Binder design against a YbaK/aminoacyl-tRNA synthetase-associated domain

The target is a YbaK/aminoacyl-tRNA synthetase-associated domain-containing protein from Chloroflexota.

Target sequence: MQAYSIPGEILHLSTPTPTVETAAQAVGTSVDQIIKSILFMVDQQPVLAIACGLSSINSRAIANLYGVGRKRVKLASPATVLEISGYEVGAMPPFGHRQPLATLIDRRVLDFTDAYAGGGAENAILHLNPQDILRVTGAKVLDLLD

Starting minibinder sequence: MSLEEEFEYLFMKVAQEGNPRIMEKKLKKMSPEEIEEIRKELEKIKEKYPRIYRFMSRILEEFLASQ

Predicted complex (target, then binder):
Amino acid sequence: MQAYSIPGEILHLSTPTPTVETAAQAVGTSVDQIIKSILFMVDQQPVLAIACGLSSINSRAIANLYGVGRKRVKLASPATVLEISGYEVGAMPPFGHRQPLATLIDRRVLDFTDAYAGGGAENAILHLNPQDILRVTGAKVLDLLD
Amino acid sequence: MSLEEEFEYLFMKVAQEGNPRIMEKKLKKMSPEEIEEIRKELEKIKEKYPRIYRFMSRILEEFLASQ
Repeated sequence: MQAYSIPGEILHLSTPTPTVETAAQAVGTSVDQIIKSILFMVDQQPVLAIACGLSSINSRAIANLYGVGRKRVKLASPATVLEISGYEVGAMPPFGHRQPLATLIDRRVLDFTDAYAGGGAENAILHLNPQDILRVTGAKVLDLLD
Repeated sequence: MSLEEEFEYLFMKVAQEGNPRIMEKKLKKMSPEEIEEIRKELEKIKEKYPRIYRFMSRILEEFLASQ
């Protein structure tokens, strides 16, 4: 038997939290516990990459995983993000998208039991256990950082 | 990739990362002429990507105010 409920809790905020630092302040946590979900295109394939806080996702790691040159890995445009995921840039949750997405998670995200992600709107934050991302999406765990 | 596409990619990266320091580091190295080019390129996305426009405009204004 498999549960398809969305794990975690949505926190509704009175103000938008557009940066990692403002999100951390709003929920009273460290920037390392804010996770971001960033959509890439590997040629025509959407790939969601999930990492902590102020870390930069290394597109070279994605390219190496897919066996392609770096030029073939690009950030999705804001229009593509909305079309493919159903969410706007900056509000992207790690799951619950319009369609299933190939998902990569940086191994350091799994060091936490409590994390805070985009909640689908600029004034919403998803509070969850990062292990639930792995369980729900089947994400591949790797080193995604620089 | 055209210059316009390079700026658009930069703006999207900064906004998606949620990290204004990426842009602030670049601005610190720019001449006034280069900063004016940033302003011109940012205006081109105002209607297309209004949330990215607002986010990036805030960063630029805060940077200029701090000089």

Every structure and binding outcome here comes from computation, and none has been measured.

1. The first variant introduces L3K/M12Y/K13S/R21K into the starting design, which serves as the template until something improves on it. Binder Met12 lies against target Ser77 and Pro78, Lys13 touches target Leu75, and Arg21 forms a salt bridge with target Glu21, while Leu3 has no lasting contact. The variant scores about level with the template and is set aside. The binder shifts, and Tyr12 meets target Leu75, Pro78 and Val89, but the salt bridges to target Glu21 and Lys36 disappear, as does the hydrogen bond from binder Gln16 to target Ala76. New packing may roughly offset the lost polar interactions.

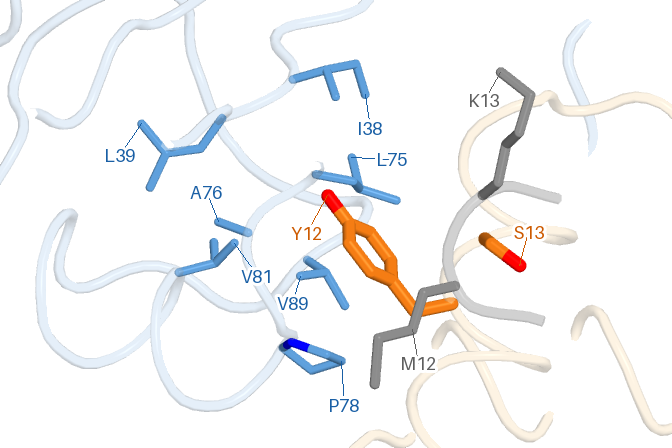
M12Y/K13S near target Leu75, Pro78 and Val89, with old side chains in gray, new ones in orange and target residues in blue. Dashes in these pictures mark polar contacts in a single prediction; the text counts only contacts that most of the models share.

2. K13R/E17K/I52M/F55Y alters the binder's first and fourth helices. Its Glu17 pairs with target Lys36 and rests against target Ile38 and Ser56. Binder Lys13 touches target Leu75, Ile52 touches target Pro78, and Phe55 covers target Pro18 and Thr19. The modelled interaction gets weaker, and the template stays. The variant cannot be placed reliably on the target. Charge reversal beside target Lys36 is a plausible cause, though the other mutations may contribute.

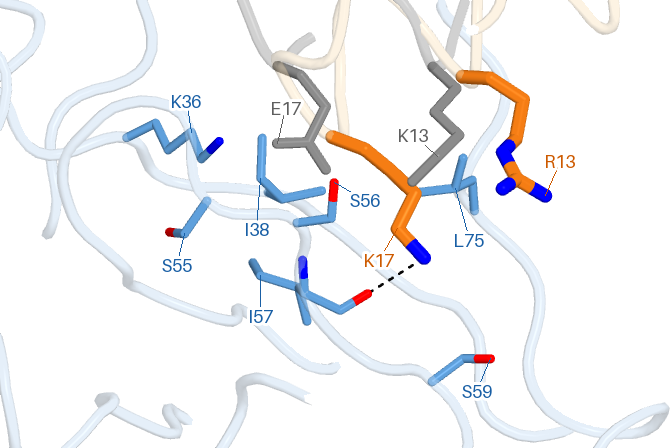
K13R/E17K with target Lys36, Ile38, Ser56 and Leu75.

3. The single mutation F55L replaces the aromatic ring that the fourth helix lays over target Pro18 and Thr19. It is predicted to be helpful, and this variant becomes the template. Leucine keeps the contact with target Pro18 and gives up Thr19. An aliphatic side chain may sit more comfortably against this loop, but the contacts alone do not explain the gain.

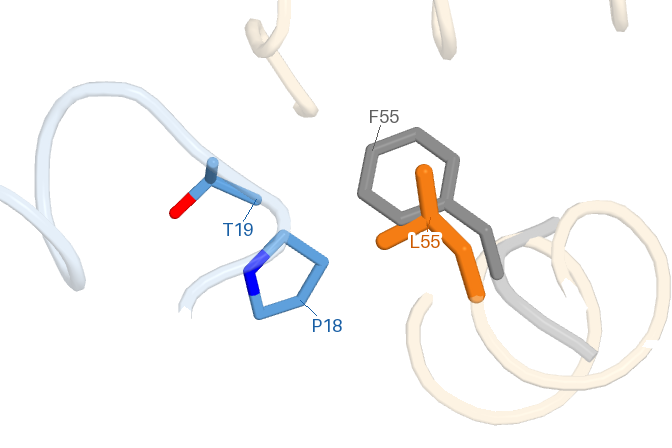
F55L beside target Pro18 and Thr19.

4. G18N/P20T changes the turn leading into the binder's second helix. Gly18 makes a backbone-to-backbone hydrogen bond with target Val20, and Pro20 leans on target Thr19. The calculation strongly disfavors the pair, which is discarded. No dependable binding geometry emerges. Glycine permits unusual backbone angles and proline restricts them, so the original residues may shape the turn for that hydrogen bond.

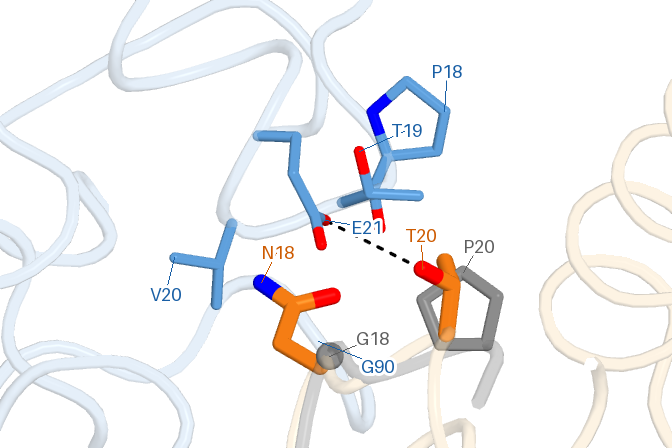
G18N/P20T alongside target Thr19, Val20 and Glu21.

5. In E17Q/G18P/N19D/I52Q, the residues replaced include Glu17, the partner of target Lys36, and Gly18, bonded to target Val20. Binder Asn19 touches target Leu54 and hydrogen-bonds to its backbone, and Ile52 meets target Pro78. The variant scores far below the template and is dropped. Its position on the target is uncertain. Glutamine cannot form a salt bridge, and proline stiffens the loop while removing a backbone NH, so several disruptions are possible.

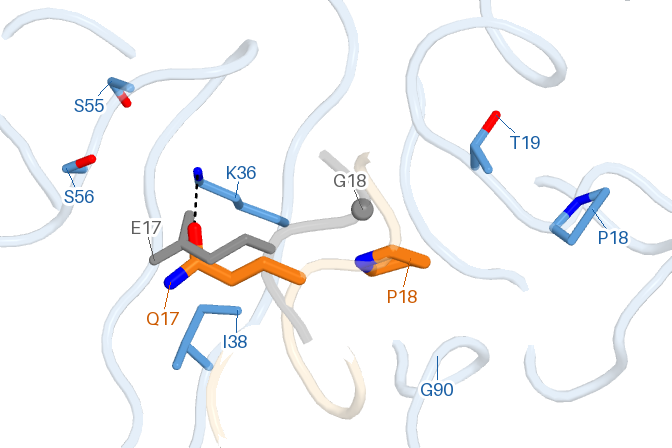
E17Q/G18P among target Thr19, Lys36, Ile38 and Ser56.

6. E17D/Y49R shortens the acidic side chain facing target Lys36 and replaces a loop tyrosine resting on target Pro78. Together they are expected to reduce affinity sharply, so neither is kept. The prediction settles on no clear arrangement. Aspartate may be too short despite retaining the charge, or arginine may be a poor substitute for a ring against proline.

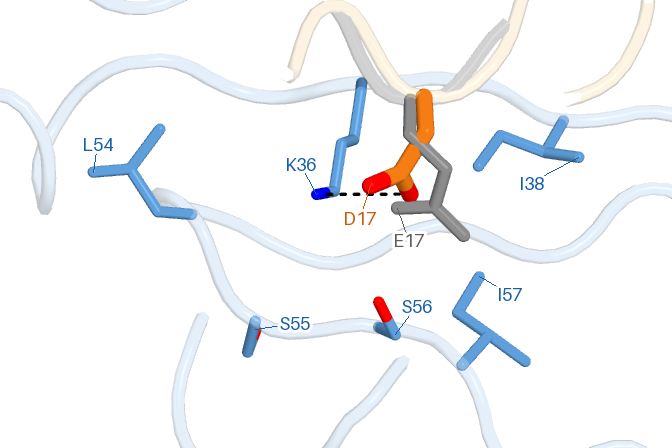
E17D with target Lys36, Ile38 and Ser56.

7. Next comes Q16F/Y49F. Binder Gln16 sits against target Ile38 and Val89 and hydrogen-bonds to the backbone of target Leu39 and Ala76, while Tyr49 contacts target Pro78. The modelled interaction becomes much weaker, leaving the template in place. There is no trustworthy complex to inspect. Phenylalanine cannot make glutamine's hydrogen bonds, and its rigid ring may fit too poorly to compensate, although the effect of Y49F is not separated.

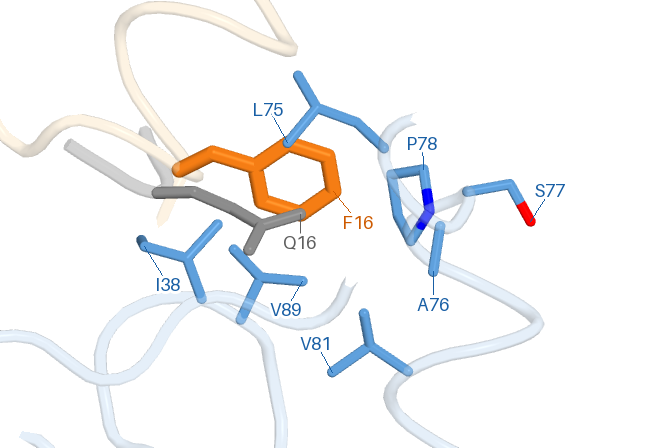
Q16F surrounded by target Ile38, Leu75, Ala76 and Val89.

8. K13S/E17Q/R51H/L55F replaces binder Lys13 on target Leu75, Leu55 on target Pro18, and two salt-bridging residues, Glu17 at target Lys36 and Arg51 at target Glu122. The set is predicted to be very harmful and is not adopted. The binder finds no well-defined placement. Neutralizing Glu17 is a recurring suspect, and L55F undoes an earlier gain, but the loss cannot be assigned to one mutation.

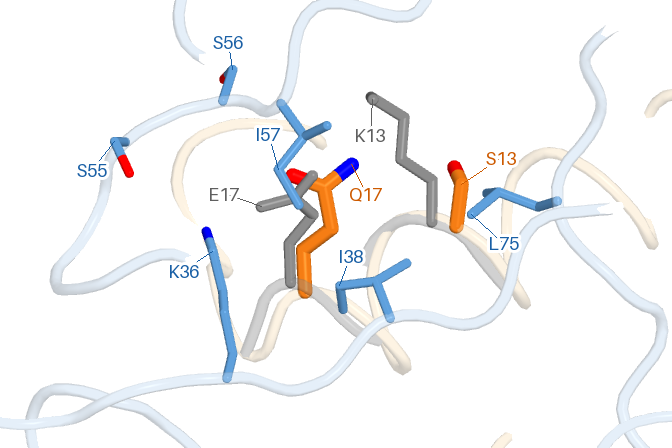
K13S/E17Q near target Lys36, Ile38 and Leu75.

9. Both mutations in P20S/I22T lie in the second helix, where Pro20 contacts target Thr19 and Ile22 only grazes target Ser56. This variant scores far below the template, which is retained. Its binding mode is unresolved. Proline often suits the start of a helix, and isoleucine may support the binder's own packing, so the polar replacements could unsettle the neighboring loop.

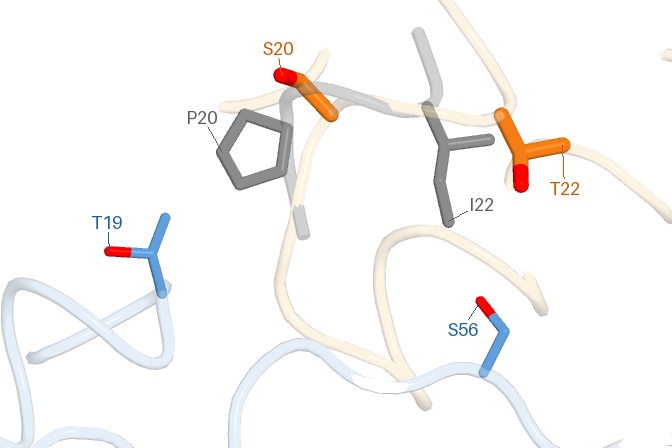
P20S/I22T beside target Thr19 and Ser56.

10. A15V/Q16H/E17F/I52V mainly changes the end of the first helix. Binder Ala15 brushes target Val89 and Gly90, Gln16 bonds to target Leu39 and Ala76, Glu17 pairs with target Lys36, and Ile52 touches target Pro78. The calculation heavily disfavors the variant, and it is rejected. Val15 reaches target Val89, His16 keeps the bond to target Ala76, and Phe17 lies on target Ile38 and Leu75. However, the salt bridge is gone, along with several older contacts at target Leu75 and Pro78. The added hydrophobic surface apparently fails to cover those losses.

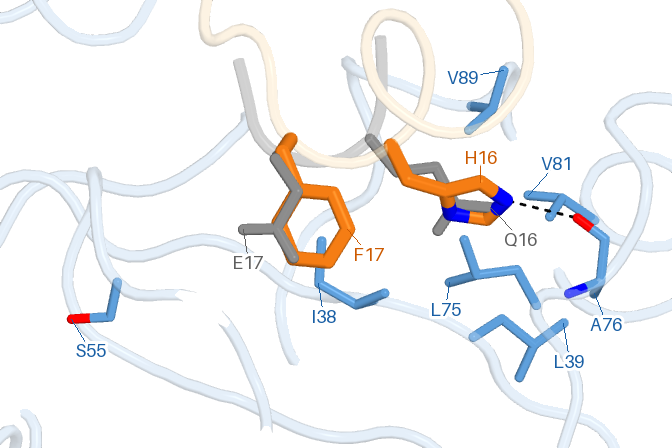
Q16H/E17F with target Ile38, Leu75, Ala76 and Val89.

11. M12Y/R51K replaces a methionine spanning target Ser77, Pro78 and Val89 and an arginine paired with target Glu122. The combination is expected to enhance affinity, and both mutations enter the template. Tyr12 rests on target Pro78, and Lys51 forms salt bridges with both target Glu88 and Glu122, although binder Gln16 loses its bond to target Leu39. The added charge pairing may account for the gain, but the tyrosine could also contribute.

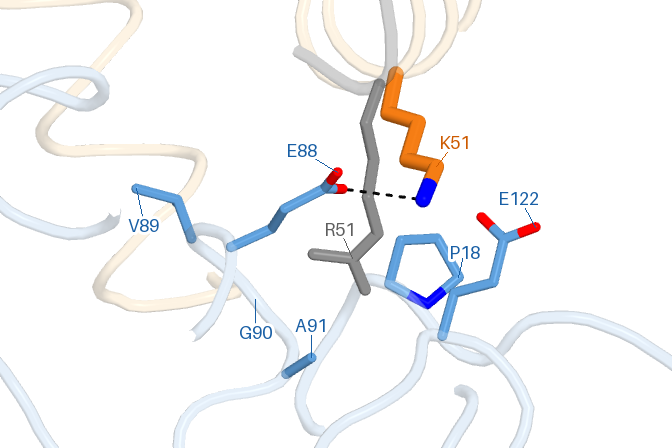
R51K near target Glu88 and Glu122.

12. Y12A/Y49F changes two binder tyrosines that both touch target Pro78. The modelled interaction gets far weaker, so the template keeps them. Ala12 now contacts target Leu75, and Phe49 covers target Pro78 and Ala79. Elsewhere, binder Ile52 leaves target Pro78 and Asn19 loses its hydrogen bond to target Leu54. In this setting, removing a large side chain may rearrange the packing unfavorably, despite some new contacts.

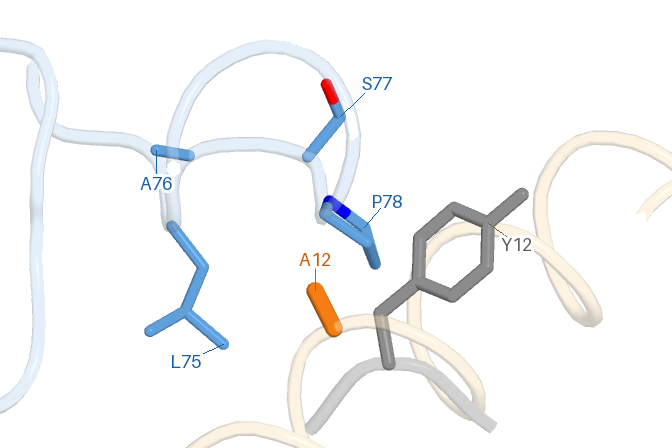
Y12A alongside target Leu75, Ser77 and Pro78.

13. Of the binder residues changed in L10I/I22K/I38L/L55I, only Leu55 consistently touches the target, at Pro18. The variant is predicted to be severely harmful and goes no further. It yields no reliable complex, so contacts cannot explain the result. The mutations may disturb packing among the binder's helices, or the beta-branched isoleucines may suit those helices less well than leucine.

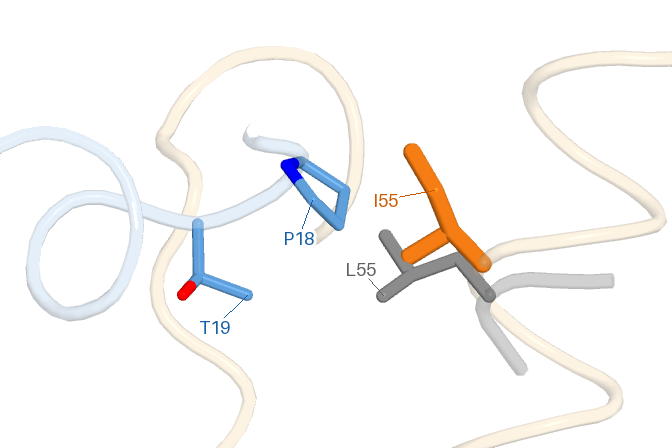
L55I next to target Pro18 and Thr19.

14. K13E/I52L reverses the charge of a lysine that now only skims target Leu75 and reshapes the side chain lying on target Pro78. The variant scores above the template and replaces it. Glu13 settles against target Leu75, while Leu52 makes only marginal contact with target Pro78. Binder Tyr9 and Gln16 gain hydrogen bonds to the target backbone at Leu75 and Leu39, respectively, and Tyr12 reaches target Ser77. The pair may seat the first helix better.

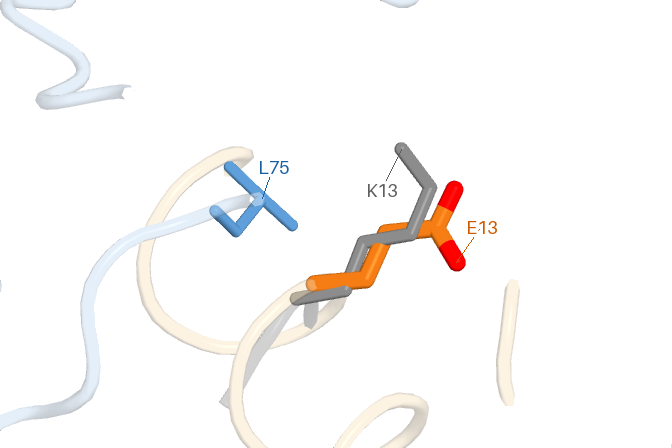
K13E beside target Leu75.

15. L55W puts a large indole in place of the leucine touching target Pro18. It is predicted to be harmless but brings no clear gain, so Leu55 stays. Tryptophan covers target Pro18 and Thr19, while binder Lys51 loses its packing with target Glu88 and its salt bridge to target Glu122. These effects may cancel. Since tryptophan is tolerated, size alone does not explain why leucine outperforms phenylalanine.

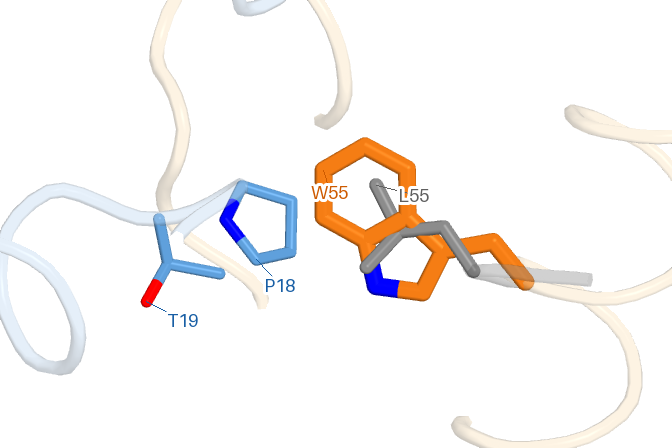
L55W with target Pro18 and Thr19.

16. K51S, made alone, replaces the lysine that bridges target Glu88 and Glu122. It is expected to reduce affinity, and the template is unchanged. Serine hydrogen-bonds to target Glu122 but cannot supply the salt bridges. Binder Arg21 also loses its pairing with target Glu21, and packing at target Lys74 and Val89 loosens. In this template, a neutral hydrogen bond seems insufficient to replace the charge.

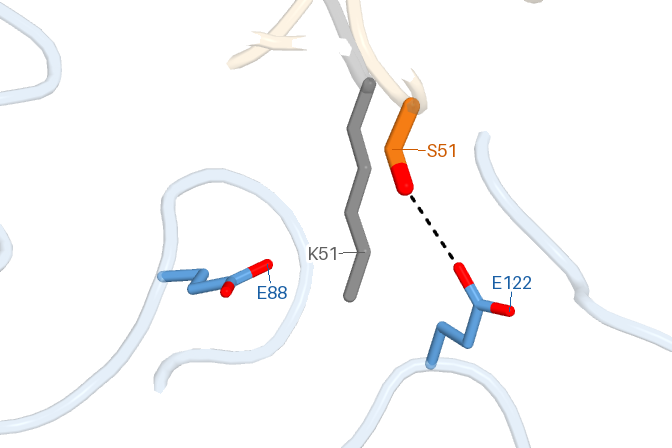
K51S facing target Glu88 and Glu122.

17. Y12A/Q16M/Y49F/K51S spans much of the interface. Binder Tyr12 touches target Ser77 and Pro78, Tyr49 touches target Pro78 and Ala79, and Lys51 pairs with target Glu88 and Glu122. Binder Gln16 lies against target Ile38 and Val89 while bonding to the nearby target backbone. The calculation favors this variant, which becomes the template. Met16 nestles among target Ile38, Leu39, Leu75, Val81 and Val89. Ala12 touches target Pro78, Phe49 extends to target Leu82 and Glu88, and Ser51 hydrogen-bonds to target Glu122. The backbones of binder Ser51 and Leu52 also bond to target Glu88. Flexible methionine may fill the hydrophobic pocket while smaller neighbors allow a closer approach. Q16M is the only previously untried mutation, but it is never tested alone, so the credit belongs to the combination.

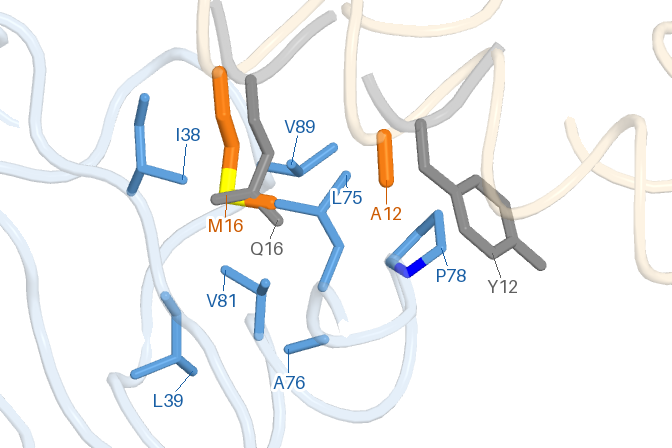
Y12A/Q16M among target Ile38, Leu39, Leu75, Pro78, Val81 and Val89.

The best design is variant 17, which carries M12A/K13E/Q16M/Y49F/R51S/I52L/F55L and scores far above the starting design.

Final sequence: MSLEEEFEYLFAEVAMEGNPRIMEKKLKKMSPEEIEEIRKELEKIKEKFPSLYRLMSRILEEFLASQ

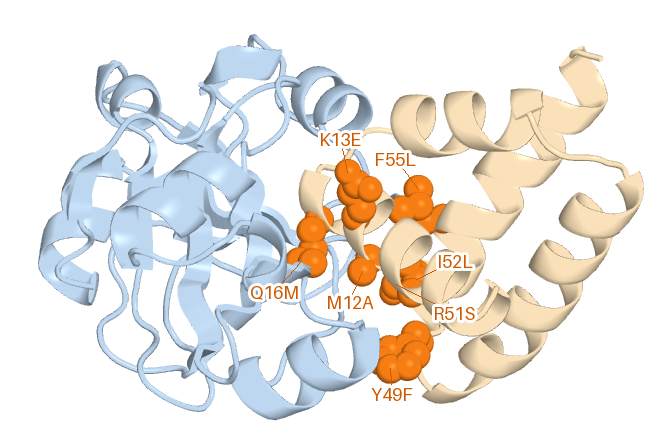
The whole final complex, with the target in pale blue, the binder in pale orange and side chains that differ from the start as orange spheres.

The predictions favor a binder that fills the hydrophobic pocket around target Ile38, Leu75 and Val89 from position 16. Flexible methionine does so in the best design, whereas variants with phenylalanine or histidine there fare badly. Beside it, they favor keeping Glu17 against target Lys36, along with the Gly18, Asn19 and Pro20 turn that presents backbone to target Val20. Every variant altering binder positions 17 to 20 is disfavored, though each carries more than one mutation.

Around target Pro78, the favored binder surface is nonpolar, with Ala12, an aromatic ring at 49 and Leu52. Binder Tyr9 and Glu13 cover target Leu75. At binder position 55, leucine suits target Pro18 better than phenylalanine does, and tryptophan does about as well as leucine.

Target Glu88 and Glu122 call for positive charges or hydrogen-bond donors, finally supplied by binder Arg54, Ser51 and the adjoining backbone. The predictions argue against trimming binder positions 12 or 51 without the accompanying changes: Y12A/Y49F and K51S are each disfavored separately, and are favored only when combined with each other and with Q16M.